Redesigning a minibinder against an MmcQ/YjbR family protein

The target is an MmcQ/YjbR family DNA-binding protein from Leuconostoc pseudomesenteroides.

Target sequence: MTNNRHRDRIKHFTAFGQNLPHAKVYYREDWQIIYFELAGKMFGLMSPTLSDTAIITLKGNPDSNEELRDLYADISAGYHVNKRHWISVKLNTEELSDQEIDAMIKQSYLLVVNNLPVNIRQRITENNL

Starting binder sequence: INEEGLNPIELKSLREIEEKNAAVLDEAEQGRIDDLEDTQDYFSYAYHMFKKQGNQPLVELLEEFLAHLDRVLAEARQ

Backbone model:
Amino acid sequence: MTNNRHRDRIKHFTAFGQNLPHAKVYYREDWQIIYFELAGKMFGLMSPTLSDTAIITLKGNPDSNEELRDLYADISAGYHVNKRHWISVKLNTEELSDQEIDAMIKQSYLLVVNNLPVNIRQRITENNL
Amino acid sequence: INEEGLNPIELKSLREIEEKNAAVLDEAEQGRIDDLEDTQDYFSYAYHMFKKQGNQPLVELLEEFLAHLDRVLAEARQ
């Protein structure tokens, strides 16, 4: 019964990312990772199975990322990516709620939206209004 | 440098960088830096995956490419 208390976060965060406008979330066999992308730009990398080492790696503002790493033992610098622009969050965390991690996924997505070419960004934002 | 080991998305990224440099607009310069940083993150992850797979030729190619990206980014941020 212990694993039922920590709901399958991988399914939850996959579904959350898939519901973001125009986002694509899928398993990449070559990297053996659940890959979050928008218009070919990555915004998330998630372990495909829950374990003590499973993580989700997300973009964030560098100053906010530093604060998060100081506040939470379960947040570390981005795995295999830029250590200032990305953080990695342990999926078995008890320090962060699912809703807090949802907000981090959305923030990572929005950073990619803001970096898109204007014509693509306008299409995405118009459909959300 | 042999580009035949790169997938079409990776090759498109290289071409997009070259095209932006040829068509520079003042308003596009921050967008160029952001694209270069996104490219760096993508290929940093790919580099570690090729290391895990033992694909030494692509590891060495990406080491050279990532070092080049660092120089391009340093110049662009001046």

All structures and binding effects described here are computed predictions rather than measurements.

The first mutant carries p.Gly31Ala and p.Gln53Asn. Binder Gly31 sits in a loop with no lasting target contact, while Gln53, on helix 2, hydrogen-bonds to the backbone of target Asp30. What does this pair do to the modelled strength of the complex?

Prediction: Nothing notable, so the starting sequence remains the working design. Ala31 makes no steady contact and the shorter Asn53 only grazes Asp30, which suggests that this hydrogen bond is dispensable.

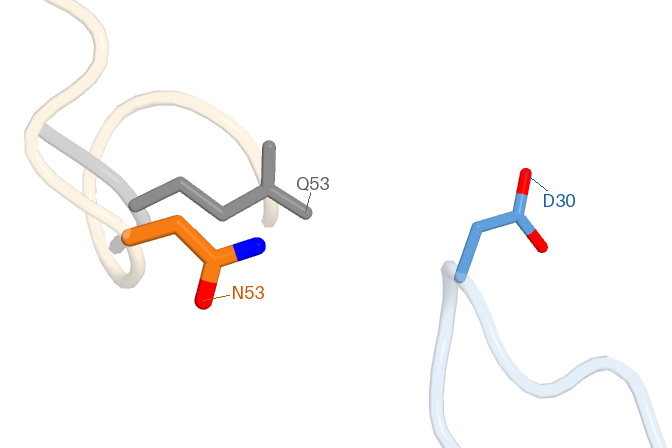
The p.Gln53Asn substitution, with the old side chain in gray, the new one in orange and target Asp30 in blue. In every panel, a dashed line is a polar contact in that particular model; only those that persist from model to model count as bonds in the text.

Binder His48, on helix 2, rests against target His80. Is p.His48Tyr expected to damage the interface?

Prediction: No, it likely benefits binding, and this mutant becomes the working design. Tyr48 still touches His80, and it also packs against and hydrogen-bonds to target Tyr79. The longer aromatic side chain may more than repay the loss of binder Ser44's hydrogen bond to the His80 backbone.

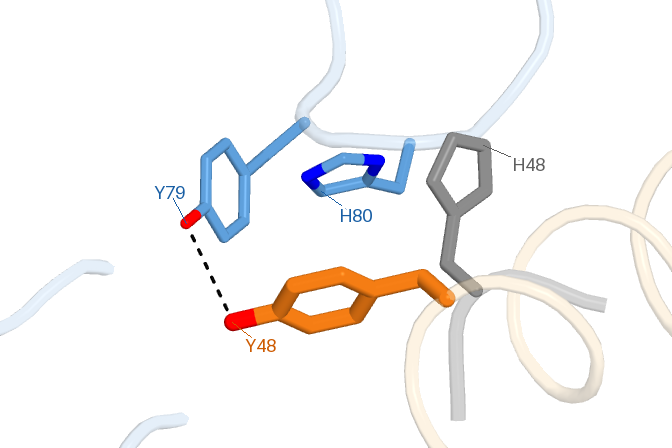
The p.His48Tyr substitution beside target Tyr79 and His80.

Next come p.Ile9Glu and p.Asp38Phe. Binder Ile9, on helix 1, brushes target Asp30, and Asp38, on helix 2, forms salt bridges with target Lys41 and Lys59. Claim: this mutant and the working design are predicted to bind about equally. True or false?

Prediction: False; the mutant binds far worse. Glu9 finds no steady partner, while Phe38 lies against both lysines and target Val112 and Asn115. Removing a negative charge between two positive ones is a plausible cause, though neither substitution is tested alone.

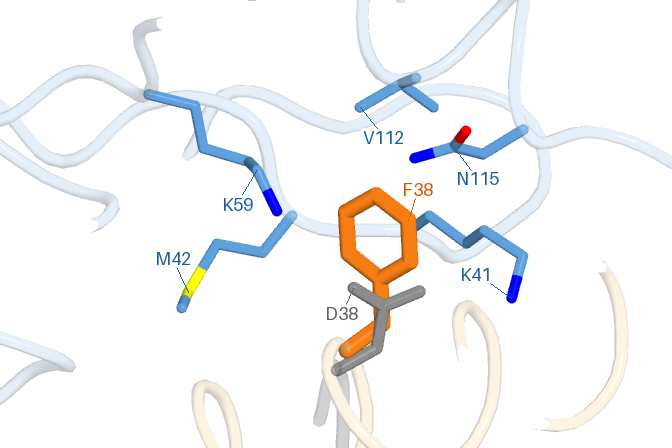
The p.Asp38Phe substitution among target Lys41, Lys59, Val112 and Asn115.

Binder Asp41, on helix 2, touches target Val81 and Trp86 and hydrogen-bonds to Trp86 and the Asn82 backbone. Does p.Asp41Val bring about stronger predicted binding?

Prediction: No, binding weakens greatly. Val41 contacts target Met42, Lys83 and Trp86, but its side chain cannot hydrogen-bond. The binder shifts, and its Tyr45 loses hold of target His80. A polar side chain at position 41 seems to help seat the helix.

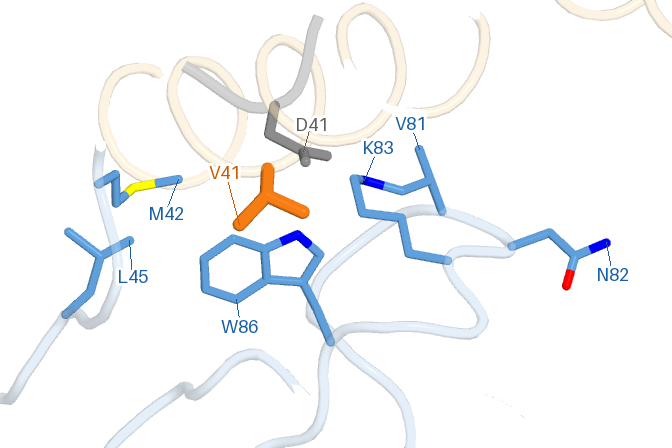
The p.Asp41Val substitution near target Met42, Val81, Asn82, Lys83 and Trp86.

On helix 2, binder Ser44 now only skims target His80, and Gln53 bonds to the backbone of target Asp30. Is combining p.Ser44Thr with p.Gln53Glu favourable for modelled binding?

Prediction: No, it is strongly unfavourable. The binder cannot be placed reliably, so there are no contacts to explain the result. Glu53 might repel Asp30, or the branched threonine might suit the helix poorly.

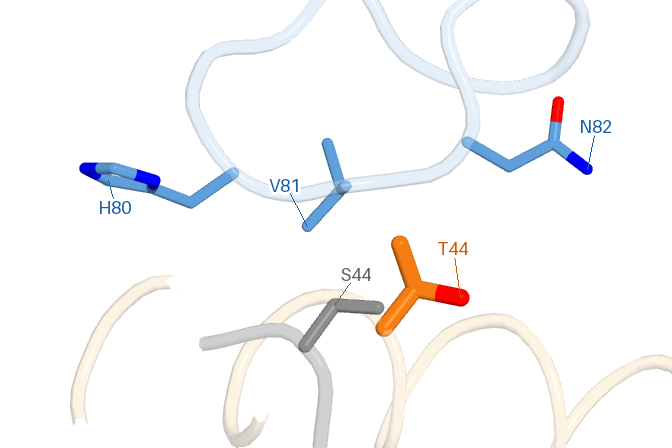
The p.Ser44Thr substitution with target His80, Val81 and Asn82.

Binder Asp35, early in helix 2, forms a salt bridge with target Lys41. True or false: the p.Asp35Trp mutant is expected to bind less tightly than the working design.

Prediction: True, it binds less tightly. For all its size, Trp35 hardly reaches Lys41, so the binder apparently gives up a charge pair for very little packing.

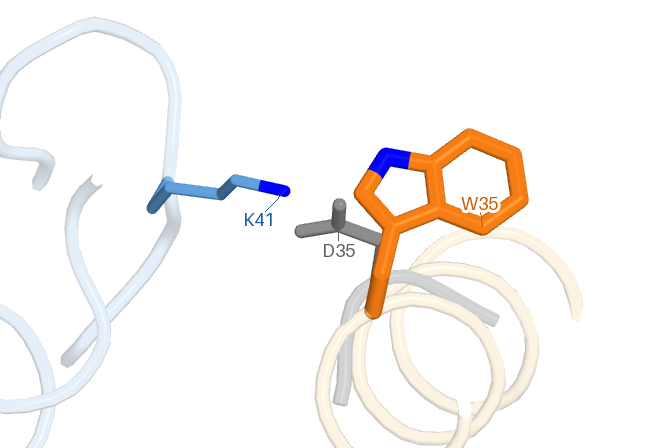
The p.Asp35Trp substitution next to target Lys41.

Another mutant changes that salt-bridging aspartate with p.Asp35Leu and adds p.Tyr45Phe. Binder Tyr45, midway along helix 2, nestles against target Trp31, Leu45 and His80, and shares a backbone-to-backbone hydrogen bond with His80. What do these substitutions do to the computed strength of the complex?

Prediction: They weaken it greatly. Phe45 keeps those contacts and adds target Ile33 and Val81, whereas Leu35 scarcely meets target Lys41. The missing salt bridge probably contributes, but losing the tyrosine hydroxyl could matter too.

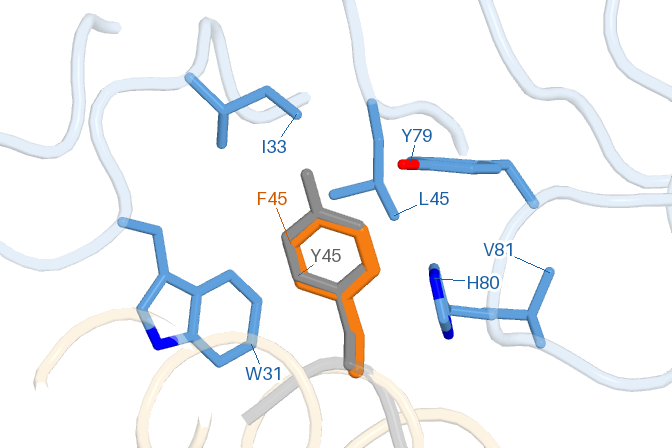
The p.Tyr45Phe substitution among target Trp31, Ile33, Leu45, His80 and Val81.

Now take p.Asp41Tyr with p.Ala46Met. Binder Asp41 hydrogen-bonds to target Asn82 and Trp86, and Ala46, on the same helix, touches target Trp31. Would this pair damage the modelled interface?

Prediction: Yes, binding likely suffers. Met46 still meets Trp31. Tyr41 packs against target Met42 and Trp86 and trades aspartate's hydrogen bonds for one to the Tyr79 backbone, while binder Tyr45 loses its backbone bond to target His80. The added bulk may keep the helix from settling closely.

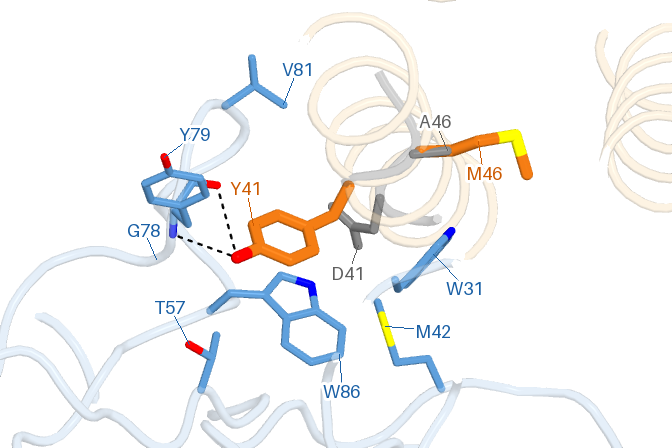
The p.Asp41Tyr and p.Ala46Met substitutions with target Trp31, Met42, Tyr79 and Trp86.

On helix 2, binder Asp34 leans on target Asn115, and Tyr45 on target Trp31, Leu45 and His80. Claim: p.Asp34Asn with p.Tyr45Asp leaves predicted binding about the same. True or false?

Prediction: False; the mutant binds far worse. No dependable arrangement of the complex emerges. Putting a short acid against a largely hydrophobic patch looks the likelier cause, although Asn34 cannot be cleared.

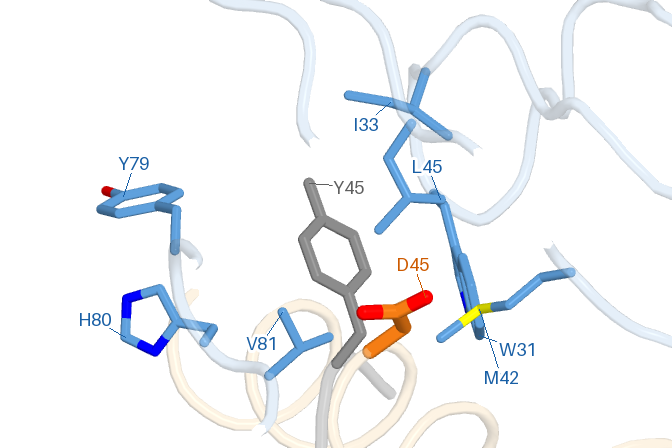
The p.Tyr45Asp substitution, overlaid on the earlier design's pose, near target Trp31, Leu45 and His80.

The pair p.Asp35Pro and p.Asp41Pro replaces one binder aspartate that pairs with target Lys41 and another that bonds to target Asn82 and Trp86. Does it yield stronger predicted binding than the working design?

Prediction: No, binding weakens sharply. The binder's position becomes uncertain. Proline can reproduce neither side chain's polar interactions and lacks the backbone NH that helices rely on, so two of them may also distort helix 2.

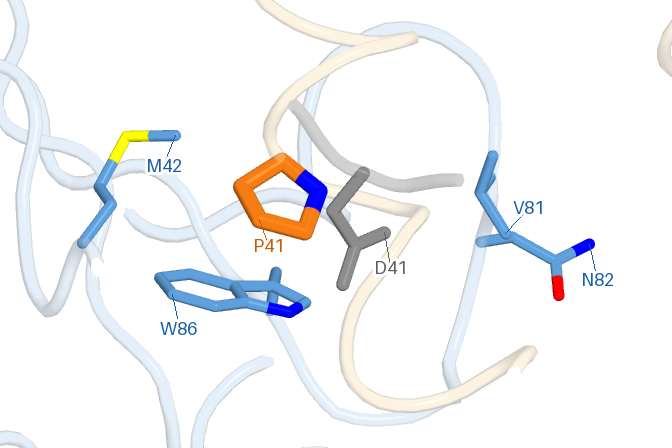
The p.Asp41Pro substitution with target Met42, Val81, Asn82 and Trp86.

Binder Met49, on helix 2, lies against target Trp31, while His68, on helix 3, has no persistent target contact. Are p.Met49Pro and p.His68Lys together a favourable change for predicted binding?

Prediction: They are neutral, and neither is kept. Pro49 still touches Trp31, and Lys68 stays uninvolved. Binder Lys12 gains a salt bridge to target Asp30, perhaps offsetting the hydrogen bonds lost by binder Tyr48 and Gln53. Methionine's length appears unnecessary here.

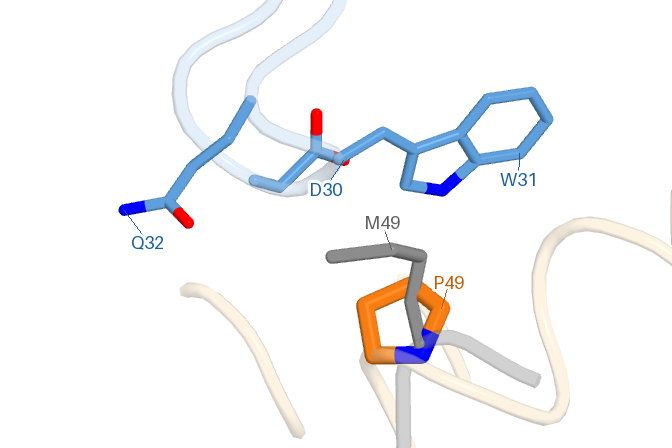
The p.Met49Pro substitution beside target Asp30, Trp31 and Gln32.

Consider p.Asp41Asn with p.Gln53Tyr, at the binder positions that hydrogen-bond to target Asn82 and Trp86, and to target Asp30, respectively. True or false: this mutant is expected to bind less tightly than the working design.

Prediction: True, far less tightly. Asn41 retains aspartate's contacts, Tyr53 bonds to target Gln32 instead of Asp30, and the binder moves on the target. The contacts do not account for so large a drop.

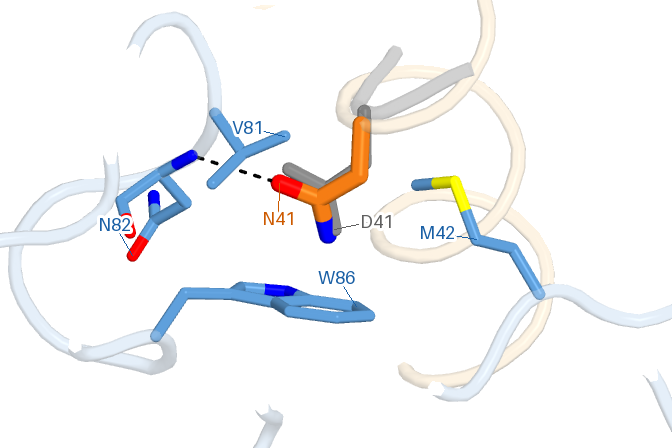
The p.Asp41Asn substitution near target Met42, Val81, Asn82 and Trp86.

Binder Ile9 only brushes target Asp30, while Tyr42, on helix 2, hydrogen-bonds to target Arg28 and packs against Arg28 and Trp31. What do p.Ile9Val and p.Tyr42Ser do to the modelled strength of the complex?

Prediction: They strengthen it, and both join the working design. Ser42 touches target Trp31 and Met42, and Val9 meets target Glu29 and Asp30. Binder Ser13 gains a hydrogen bond to Asp30, and binder Glu16 a salt bridge to Arg28. Some contacts lapse, including binder Asp38's salt bridge to target Lys41 and binder Asp41's bond to target Asn82. The smaller side chains may let helix 1 engage, though their contributions cannot be separated.

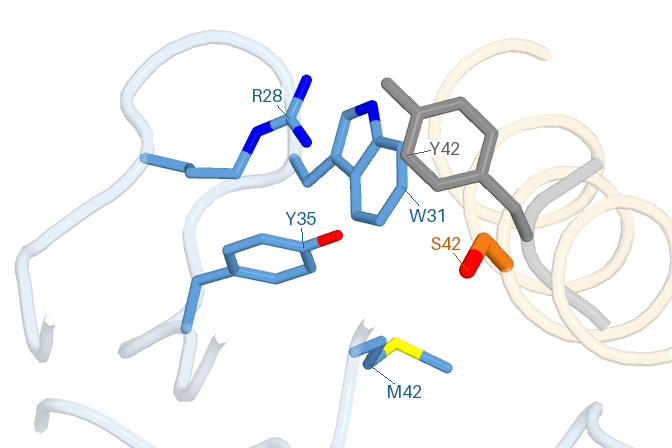
The p.Tyr42Ser substitution among target Arg28, Trp31, Tyr35 and Met42.

With binder Ser42 now resting on target Trp31 and Met42, would p.Ser42Val harm the predicted interface?

Prediction: Yes, binding likely suffers, so serine stays. Val42 has the same neighbours, but binder Phe43 parts from target Trp31, and binder Met49 from target Gln32. Like tyrosine, the branched valine may take more room than suits this spot.

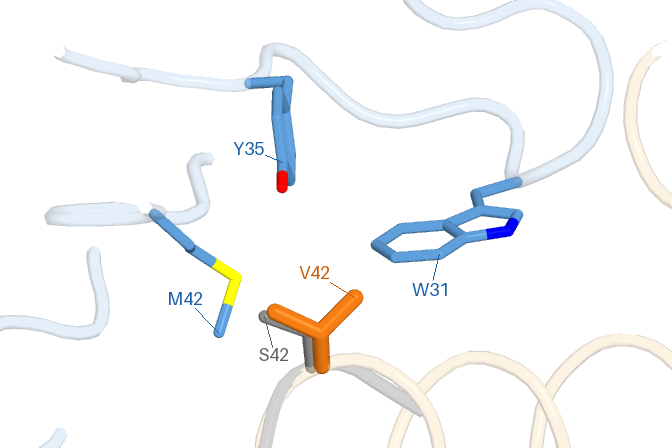
The p.Ser42Val substitution beside target Trp31, Tyr35 and Met42.

In the working design, binder Asp41 touches and hydrogen-bonds to target Trp86, and Met49 contacts target Trp31 and Gln32. Claim: p.Asp41Ser with p.Met49Ala leaves computed binding about equal. True or false?

Prediction: False; the mutant binds better and becomes the working design. Ser41 holds on to Trp86 and recovers both the packing with target Val81 and the bond to the Asn82 backbone. Ala49 still touches Trp31, which binder Phe50 now reaches too. Trimming side chains may allow a snugger fit, but neither substitution can be credited alone.

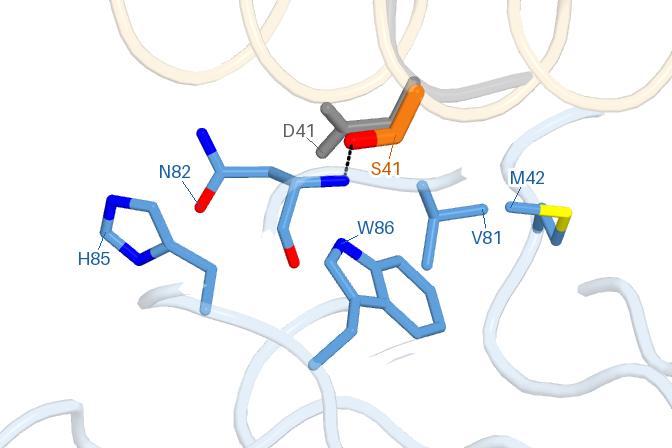
The p.Asp41Ser substitution with target Val81, Asn82, His85 and Trp86.

Binder Tyr48 lies against target Tyr79 and His80 and hydrogen-bonds to Tyr79. Does restoring histidine, through p.Tyr48His, bring about stronger predicted binding?

Prediction: No; binding roughly matches the working design, which keeps Tyr48. His48 touches only His80, but binder Ser44 and Tyr45 regain contacts with that same target residue, possibly compensating. Tyrosine's earlier advantage seems to depend on the surrounding sequence.

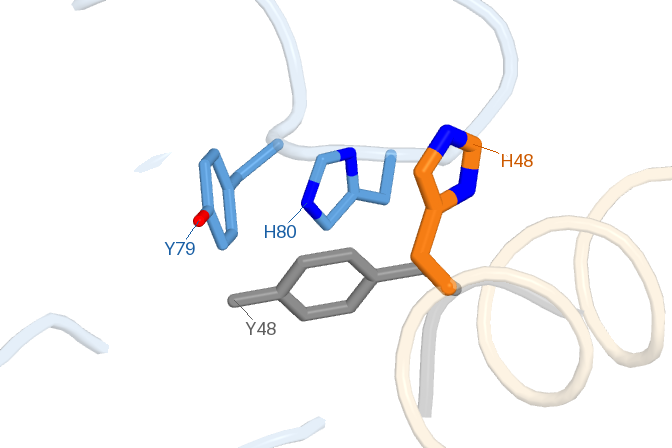
The p.Tyr48His substitution next to target Tyr79 and His80.

Binder Asp35 still pairs with target Lys41, and Ala49 sits against target Trp31. Is p.Asp35Pro together with p.Ala49Leu favourable for modelled binding?

Prediction: No, it is unfavourable. Pro35 touches target Asn115 but forfeits the salt bridge, although binder Glu27 picks one up with Lys41. Leu49 contacts Trp31, while binder Tyr45 loses that contact. The missing aspartate, the larger residue at position 49, or both could be responsible.

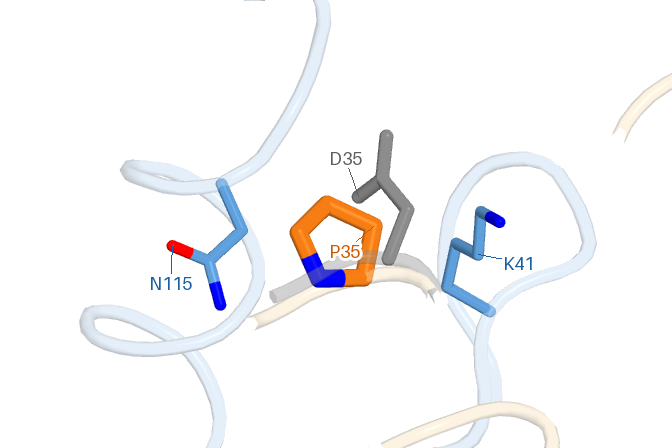
The p.Asp35Pro substitution near target Lys41 and Asn115.

Binder Glu27, on helix 1, has no steady target partner in the working design, whereas Tyr45 packs against target Trp31, Ile33 and Leu45 and bonds through its backbone to His80. True or false: p.Glu27Ala with p.Tyr45Arg is expected to loosen binding.

Prediction: True, and by a wide margin. No trustworthy bound position is found. As with aspartate, a charge at binder position 45 probably suits the hydrophobic patch poorly, though again a second substitution is present.

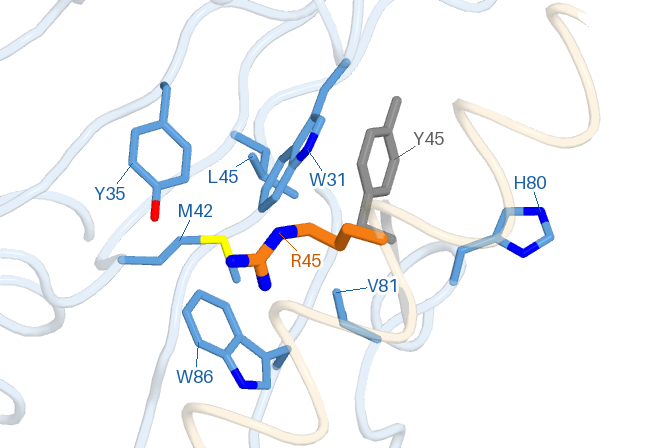
The p.Tyr45Arg substitution, overlaid on the earlier design's pose, with target Trp31, Met42, Leu45 and His80.

The best design overall carries p.Ile9Val, p.Asp41Ser, p.Tyr42Ser, p.His48Tyr and p.Met49Ala. It is predicted to bind far better than the starting binder, through a confidently modelled interface.

Final binder sequence: INEEGLNPVELKSLREIEEKNAAVLDEAEQGRIDDLEDTQSSFSYAYYAFKKQGNQPLVELLEEFLAHLDRVLAEARQ

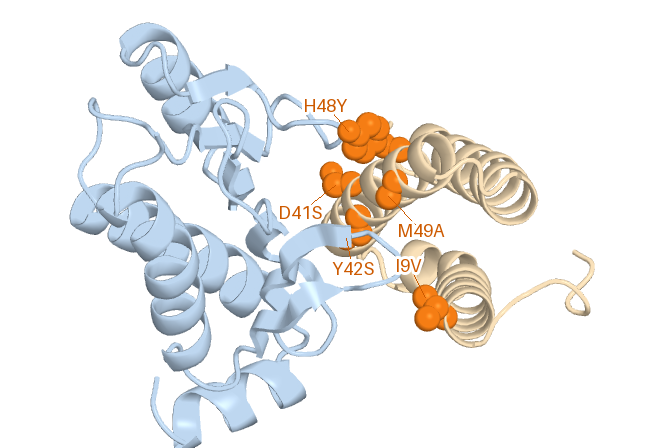
The final complex, with the target in pale blue, the binder in pale orange and side chains that differ from the start as orange spheres.

Against this target, the predictions favour a binder whose helix 2 carries most of the interface. At one end, they favour aspartates at binder positions 35 and 38, facing target Lys41 and Lys59, with the evidence cleanest for Asp35. In the middle, they favour an aromatic Tyr45 against target Trp31, Ile33 and Leu45, with its backbone bonded to target His80. Binder position 48 accepts tyrosine or histidine in the final setting.

Around that core, the predictions lean toward small side chains: a serine at binder position 41 to hydrogen-bond with target Asn82 and Trp86, another at 42, and alanines at 46 and 49 against target Trp31. This plausibly leaves room for binder Phe43 and Phe50 to reach Trp31, and for Val9, Ser13 and Glu16 on helix 1 to engage the target from Arg28 to Asp30.

The binder changes to avoid, on these predictions, are hydrophobic replacements for the two aspartates, a charge at position 45, valine at 41 or 42, a bulky ring at 41, and proline at 35 or 41. Several of these warnings rest on paired substitutions, so they are less certain than those against Trp35, Val41 and Val42, each of which lowers predicted binding on its own.